Biochemist: The target is a chemoreceptor zinc-binding domain-containing protein from an unclassified Marivivens: MTIRTEAKIDGAQIDAALAAHAEWKNRLSKAATDKNRDLPVGTICRDDRCAFGEWFYSRPKVEQLQPCPHQVRRLHAAFHMMAGNIALDIAVGDFQVALDKIHSASFRRMSDDLATALSAWKSMNDTSQVKRLVTSR

The starting minibinder is: MTKYEKERDFISDILMKQSGKVTKDNAPKFLKKALKYFKKLLKKFLDDDDDDDEDEIKQFIFFFFFLLRMILRKALQ

Modelled complex:
Amino acid sequence: MTIRTEAKIDGAQIDAALAAHAEWKNRLSKAATDKNRDLPVGTICRDDRCAFGEWFYSRPKVEQLQPCPHQVRRLHAAFHMMAGNIALDIAVGDFQVALDKIHSASFRRMSDDLATALSAWKSMNDTSQVKRLVTSR
Amino acid sequence: MTKYEKERDFISDILMKQSGKVTKDNAPKFLKKALKYFKKLLKKFLDDDDDDDEDEIKQFIFFFFFLLRMILRKALQ
Repeated sequence: MTIRTEAKIDGAQIDAALAAHAEWKNRLSKAATDKNRDLPVGTICRDDRCAFGEWFYSRPKVEQLQPCPHQVRRLHAAFHMMAGNIALDIAVGDFQVALDKIHSASFRRMSDDLATALSAWKSMNDTSQVKRLVTSR
Repeated sequence: MTKYEKERDFISDILMKQSGKVTKDNAPKFLKKALKYFKKLLKKFLDDDDDDDEDEIKQFIFFFFFLLRMILRKALQ
């Protein structure tokens, strides 16, 4: 029961991260198209200021350093740096530069790599956590 | 014990405090000071740990220069 409950909660957080980070392209595109320069660039560039980041860094360090979550952390941080860079272009009025970056192969690859890492972590977590039993030994 | 977390927070605290003080006139002096500080941080980063965090080093470098670019673009805007 406890193992399944914790795996379900972790899986829900990973699913929420997939959905939220899939929406970043739309959020940045809308800001650039609407010429909304009022973006919190200093927040957007940080990987610890989104809901997933807050949850991730709340985990025990030993869990953060396992291979799958560690890879997610690295890609998630890189994603936020790209998003922050795009947001900076928008904030200073370089809207077409931002749109070009949003639609670039580099941003698509980063988005895909992060999604792949999150999905791999979820799959590994579902399989491995079910096999490990929590006991009162 | 992630180097990235420590350096992200430290760099953010130092550089963001300077953001409102940087102007077109003092930007070259600010840039020189920031690069000197970066060299010190990079040496400390490399000396504190072993060999297998190339992506962490890249992220440290990118984050520092991202914040530096943000401050300078705002000052020259």

Structural biologist: Every structure and binding outcome here is a prediction, with no measurement behind it.

Biochemist: What's the binding outcome of Phe62Gln/Phe66Tyr/Arg73Ile/Gln77Arg in the binder?

Structural biologist: A predicted reduction, so the starting design remains our baseline. Two positions on helix 3 become more polar, and a positive charge moves to the tail. Neither design has a reliable placement on the target, so contacts can't explain it.

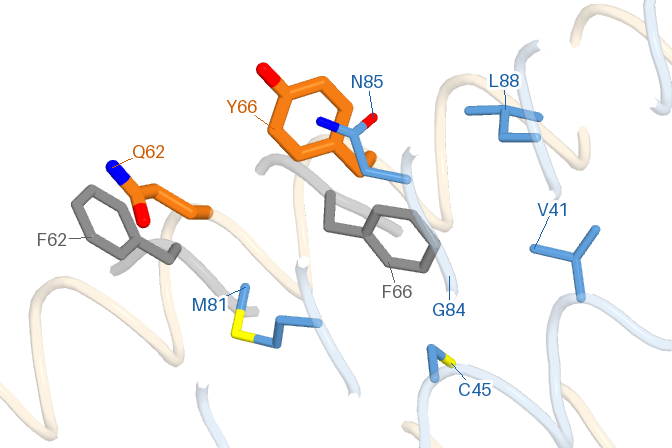
Phe66Tyr and Phe62Gln near target Val41, Met81 and Leu88, with old side chains gray, new ones orange and target residues blue. Dashes in these pictures mark polar contacts in a single prediction; a bond that most other predictions lack is treated as absent in the text.

Biochemist: Does Arg8Trp leave affinity intact?

Structural biologist: No, predicted affinity drops. Helix 1 trades a flexible positive side chain for a bulky aromatic one, though what either touches is uncertain.

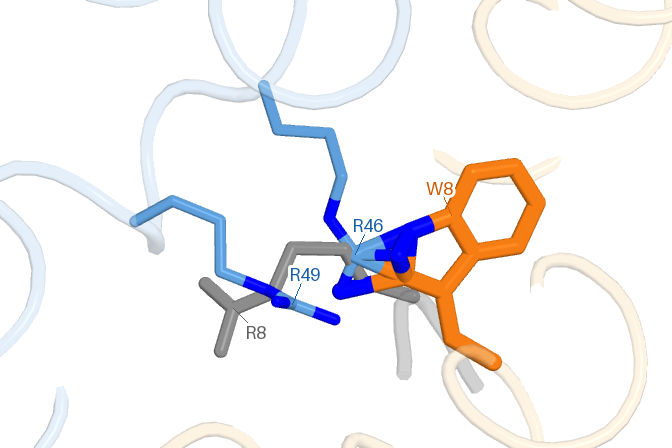
Arg8Trp near target Arg46 and Arg49, with the old binder overlaid on the new pose.

Biochemist: Tell me whether Tyr4Phe/Asp55Glu binds better or worse than the baseline.

Structural biologist: Worse, as modelled. Helix 1 loses a hydroxyl and an acid on helix 3 lengthens, with no dependable contacts to show which matters.

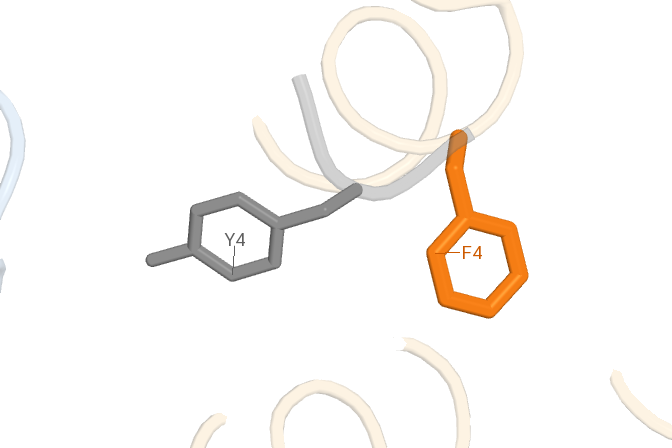
Tyr4Phe, with the old binder overlaid on the new pose and no target residue close enough to draw.

Biochemist: Does Glu56Asp/Phe66Tyr/Leu67Val/Arg69Met improve affinity?

Structural biologist: No, computed affinity drops. On helix 3, two side chains shorten, a ring gains a hydroxyl and a positive charge disappears. The binding geometry stays unresolved.

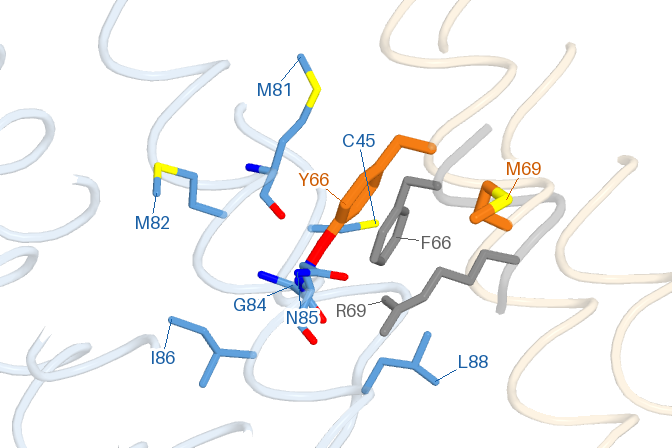
Phe66Tyr and Arg69Met near target Met81, Asn85 and Leu88.

Biochemist: What is the expected effect of Asp55Leu/Gln59Arg/Arg69Leu/Arg73Asn?

Structural biologist: It's expected to diminish binding. This variant redistributes charge along helix 3 and adds two leucines, but its placement is too uncertain to suggest a cause.

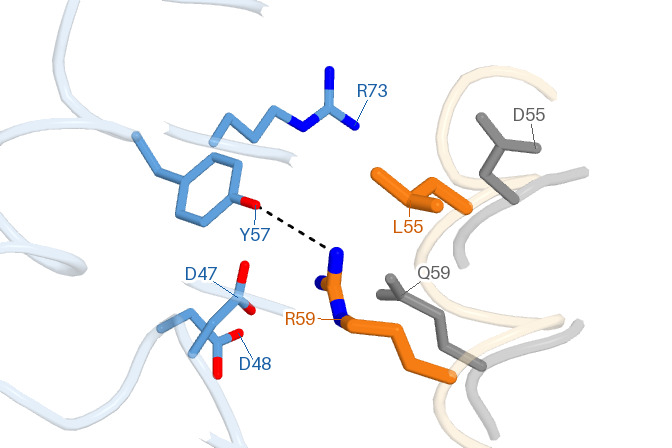
Gln59Arg and Asp55Leu near target Asp47, Asp48, Tyr57 and Arg73, with the old binder overlaid on the new pose.

Biochemist: What's the outcome of Tyr4Asp/Arg69Ser?

Structural biologist: A reduction in predicted binding. An acid replaces a ring on helix 1, and helix 3 loses an arginine. Both make the binder more negative, though I can't tie that to a contact.

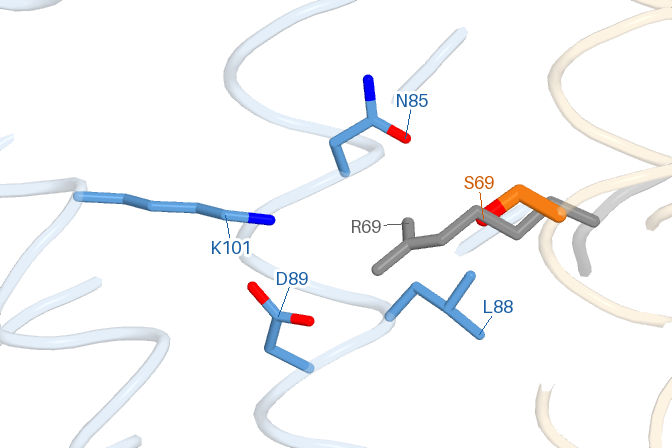
Arg69Ser near target Asn85, Leu88 and Asp89.

Biochemist: Is affinity intact after Glu5Gln/Arg8Met/Gln59Asn/Arg69Asn?

Structural biologist: No, modelled affinity falls. Helix 1 loses two opposite charges, while helix 3 gets a shorter amide and loses a positive charge. There's no trustworthy interface to interpret.

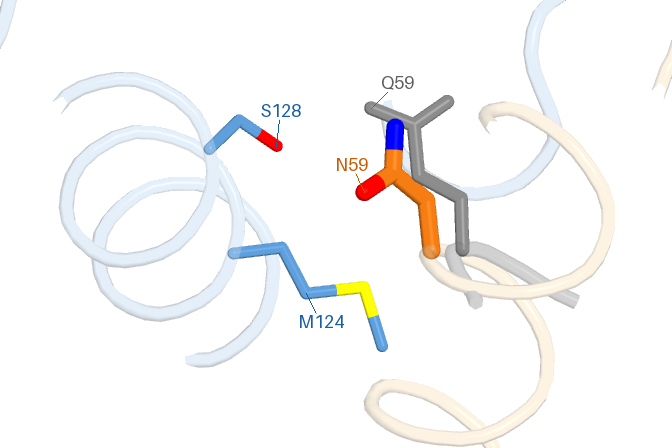
Gln59Asn near target Met124 and Ser128, with the old binder overlaid on the new pose.

Biochemist: Is Arg73Met better or worse than the baseline?

Structural biologist: Worse, by prediction. Methionine keeps a long side chain near the end of helix 3 but can't form salt bridges. Whether that is the cause remains unclear.

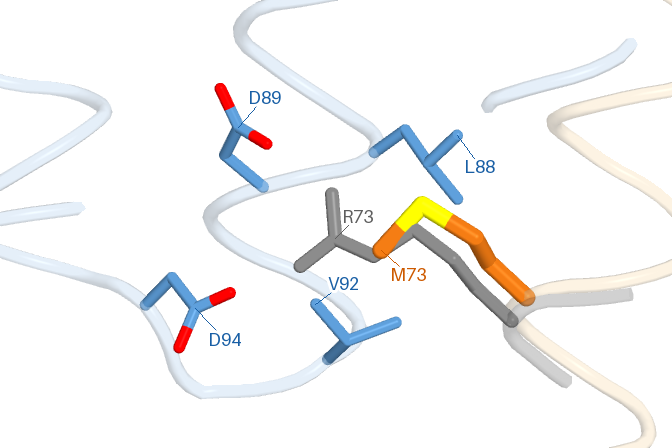
Arg73Met near target Leu88, Asp89, Val92 and Asp94.

Biochemist: Could you tell me whether Glu5Met/Asp9Ser/Arg69Ile/Met70His improves affinity?

Structural biologist: No, predicted affinity drops. Helix 1 sheds two acids, and neighboring polar and hydrophobic positions on helix 3 swap character. No settled arrangement emerges to explain the loss.

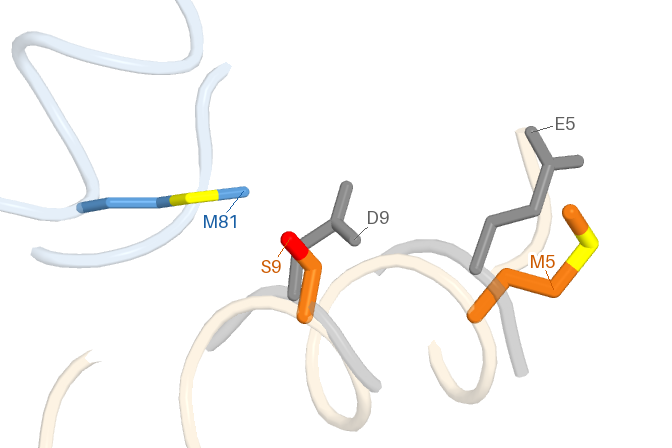
Glu5Met and Asp9Ser with target Met81, the old binder overlaid on the new pose.

Biochemist: Briefly, what should Phe66Met do?

Structural biologist: It's expected to diminish binding. A flexible chain replaces a rigid ring on helix 3. The ring may pack better, but no reliable contacts confirm that.

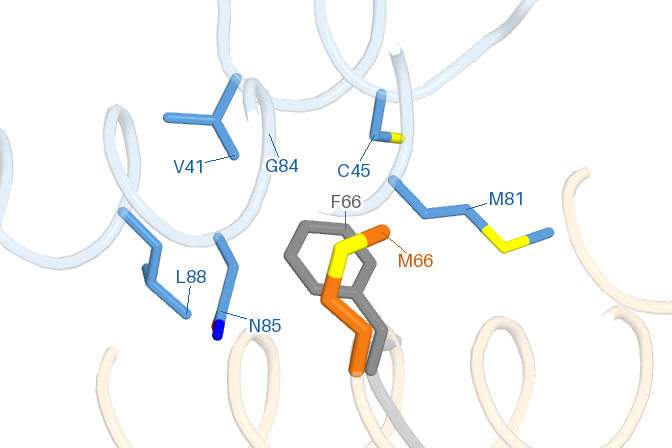
Phe66Met near target Val41, Cys45, Met81 and Leu88.

Biochemist: What's the binding outcome of Glu5Gln alone?

Structural biologist: A large predicted improvement, and it becomes the baseline. The binder now has a well-defined placement. On helix 1, Gln5 rests against target Asp48 and hydrogen-bonds to that residue's backbone, while its own backbone bonds to target Arg46.

Glutamate would plausibly be repelled by Asp48, whereas glutamine is similar in size, neutral and able to donate a hydrogen bond. The earlier variants that remove this charge carry other replacements, which may mask the benefit.

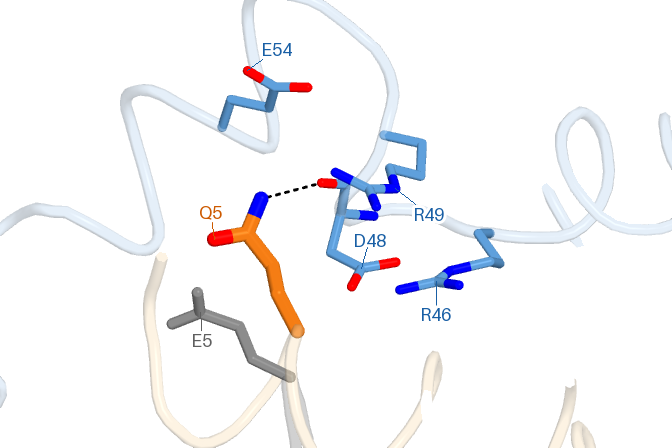
Glu5Gln near target Arg46, Asp48, Arg49 and Glu54, with the old binder overlaid on the new pose.

Biochemist: Does Gln59Asn/Arg69Lys leave affinity intact?

Structural biologist: Predicted affinity actually increases, and both replacements join the baseline. On helix 3, Gln59 lies against target Ala77, whereas the shorter Asn59 only grazes Asp47, Ala77 and Met81. Binder Lys69 keeps arginine's hydrogen bond to target Asn85 and adds contact with Leu88. That extra packing may help, but neither replacement is isolated.

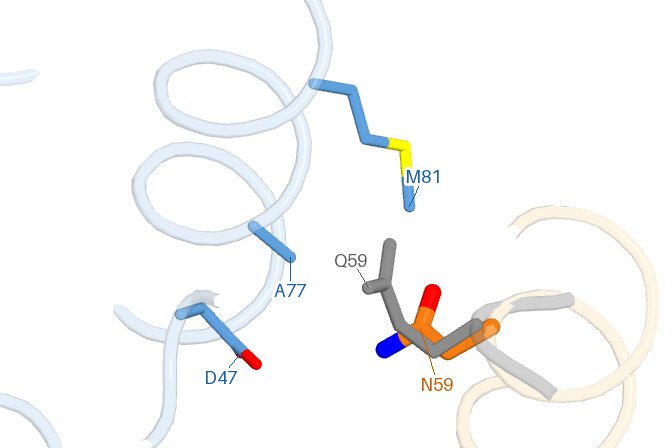
Gln59Asn near target Asp47, Ala77 and Met81.

Biochemist: Does Glu56Asp/Asn59Gln/Phe62Met/Lys69Glu bind better or worse than the baseline?

Structural biologist: Far worse, as predicted, so the baseline stands. The binder no longer settles convincingly on the target. In the baseline, its Glu56 pairs with target Lys61, its Phe62 meets Met81, and its Lys69 engages Asn85 and Leu88. Reversing the charge at 69 is one suspect, since target Asp89 adjoins that patch, but four replacements arrive together.

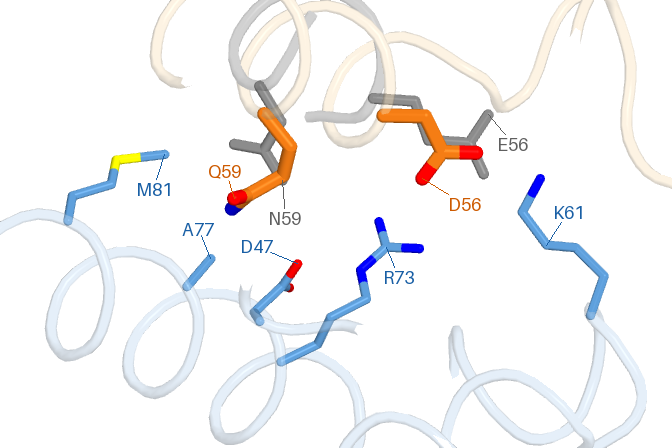
Asn59Gln and Glu56Asp near target Lys61, Arg73, Ala77 and Met81, with the variant overlaid on the earlier pose.

Biochemist: Does Arg8Lys/Asp52Tyr/Glu56Asp/Phe62Asn improve affinity?

Structural biologist: Yes, computed affinity improves, and all four enter the baseline. Binder Arg8 pairs with target Asp48 but sits near the like-charged Arg46. Lys8 instead lies along Arg46 and pairs with Asp47. Binder Asp56 forms salt bridges with target Lys61 and Arg73, where glutamate reaches only Lys61, although binder Asp55 loses its bridge to that arginine.

Binder Asn62 merely brushes target Met81, which binder Phe66 now covers in Phe62's place. In the binder's loop, Asp52 skims target Lys61, while Tyr52 has no lasting partner. Better charge pairing may explain the gain, but no single replacement earns the credit.

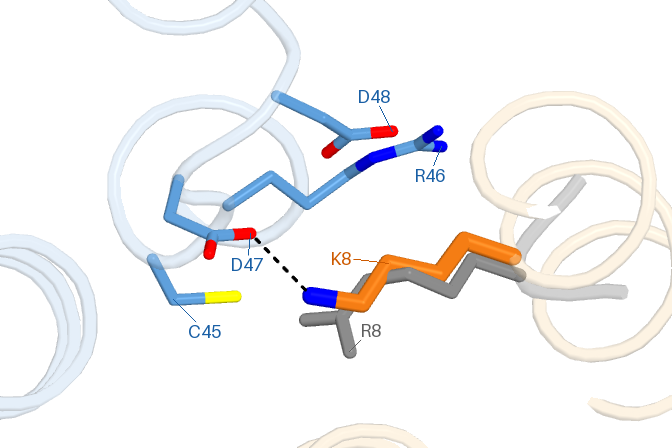
Arg8Lys near target Cys45, Arg46, Asp47 and Asp48.

Biochemist: What is the expected effect of Asp56Glu/Lys74Ile?

Structural biologist: It's expected to diminish binding sharply, so neither is kept. Binder Glu56 retains the bridge to target Lys61 but loses Arg73, and Ile74 gives up lysine's faint contact with target Ala91 and Val92.

Helix 1 changes partners too. Its Tyr4 loses target Asp47, Asp48 and Tyr57, and its Asp9 nears the like-charged Asp48, though its Ser12 gains Arg46. The replacements may disturb how the whole binder sits.

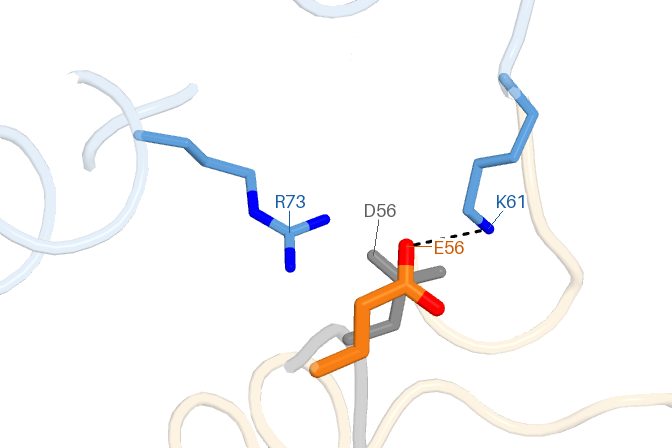
Asp56Glu near target Lys61 and Arg73.

Biochemist: What's the outcome of Lys24Arg/Asp56Glu?

Structural biologist: A large predicted reduction, and the baseline holds. The binder shifts, its position 56 loses its salt bridges, and its Gln77 loses a hydrogen bond to target Arg37. On helix 2, Lys24 has no regular partner, whereas Arg24 approaches that same positive Arg37. Repulsion there, the longer acid, or both could be responsible.

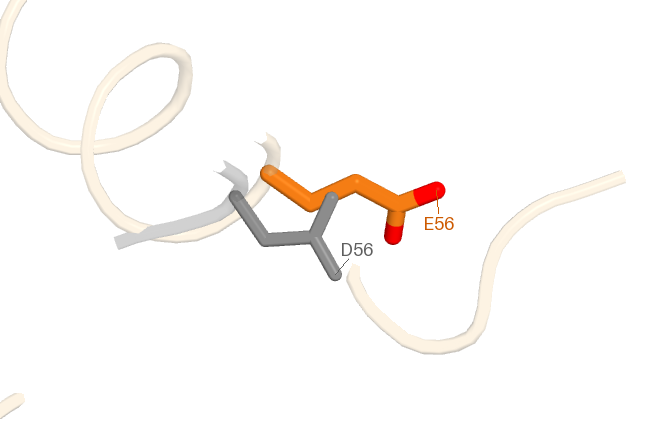
Asp56Glu, with the old binder overlaid on the new pose and no target residue close enough to draw.

Biochemist: Does Tyr4Val/Gln5Trp/Lys8Asn/Asn62Trp leave affinity intact?

Structural biologist: No, predicted affinity drops steeply, and the variant is set aside. Binder Val4 loses tyrosine's hydrogen bonds and packing with target Asp47 and Tyr57. Trp5 still touches target Asp48 but lacks glutamine's hydrogen bonds, and Asn8 forfeits the salt bridge to target Asp47. Binder Trp62 reaches target Cys45 and Met81, but binder Phe66 loses Met81. Added bulk apparently can't make up for helix 1's lost polar network.

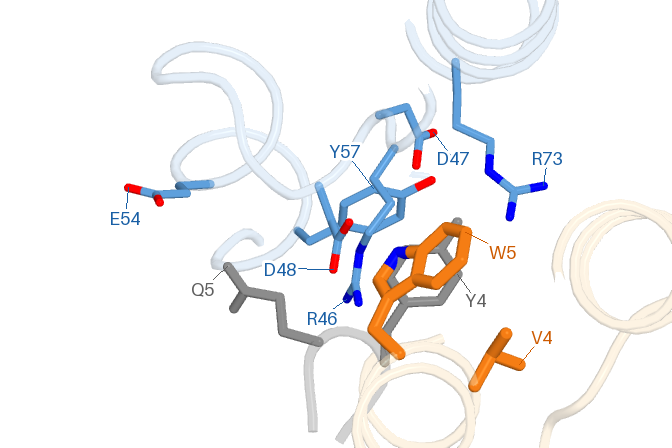
Gln5Trp and Tyr4Val near target Arg46, Asp47, Asp48 and Tyr57.

Biochemist: Which design is best overall?

Structural biologist: The one carrying Glu5Gln/Arg8Lys/Asp52Tyr/Glu56Asp/Gln59Asn/Phe62Asn/Arg69Lys. It has a confidently modelled interface and is predicted to bind far better than the start.

Its sequence is: MTKYQKEKDFISDILMKQSGKVTKDNAPKFLKKALKYFKKLLKKFLDDDDDYDEDDIKNFINFFFFLLKMILRKALQ

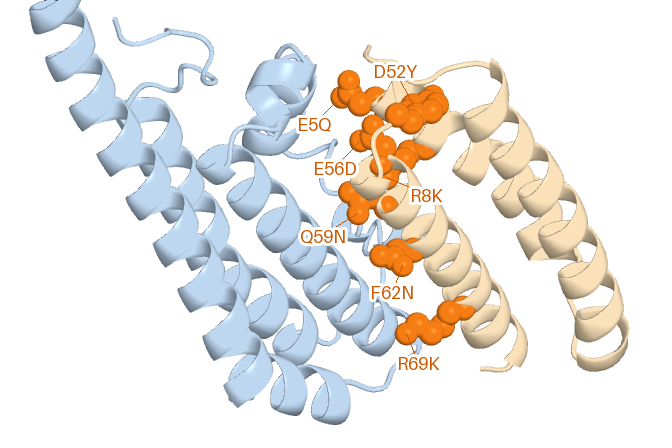
The final complex, with the target pale blue, the binder pale orange and side chains that differ from the start as orange spheres.

Biochemist: What does this target want from a binder?

Structural biologist: Against the target's Arg46 to Asp48 loop, the predictions favor a neutral amide at binder position 5, the only gain traced to a single replacement. Around it, they favor a hydrogen-bonding ring at 4, lysine at 8 for target Asp47, and an acid at 9 for target Arg46.

Target Lys61 and Arg73 are matched by acids at binder 53 and 56. Aspartate looks preferable at 56, though it never changes alone and also appears in losing variants.

Along helix 3, the predictions favor hydrophobic side chains at 63, 66 and 70, particularly Phe66 over target Val41, Cys45, Met81 and Leu88. Long positive side chains border that patch, with binder Lys69 meeting target Asn85 and binder Arg73 pairing with target Asp89 and Asp94.

They disfavor glutamate at 5, tryptophan at 8 and methionine at 66 or 73. Combined replacements also suggest avoiding an acid at 69, positive charge near target Arg37, and trading helix 1's hydrogen bonds for bulk.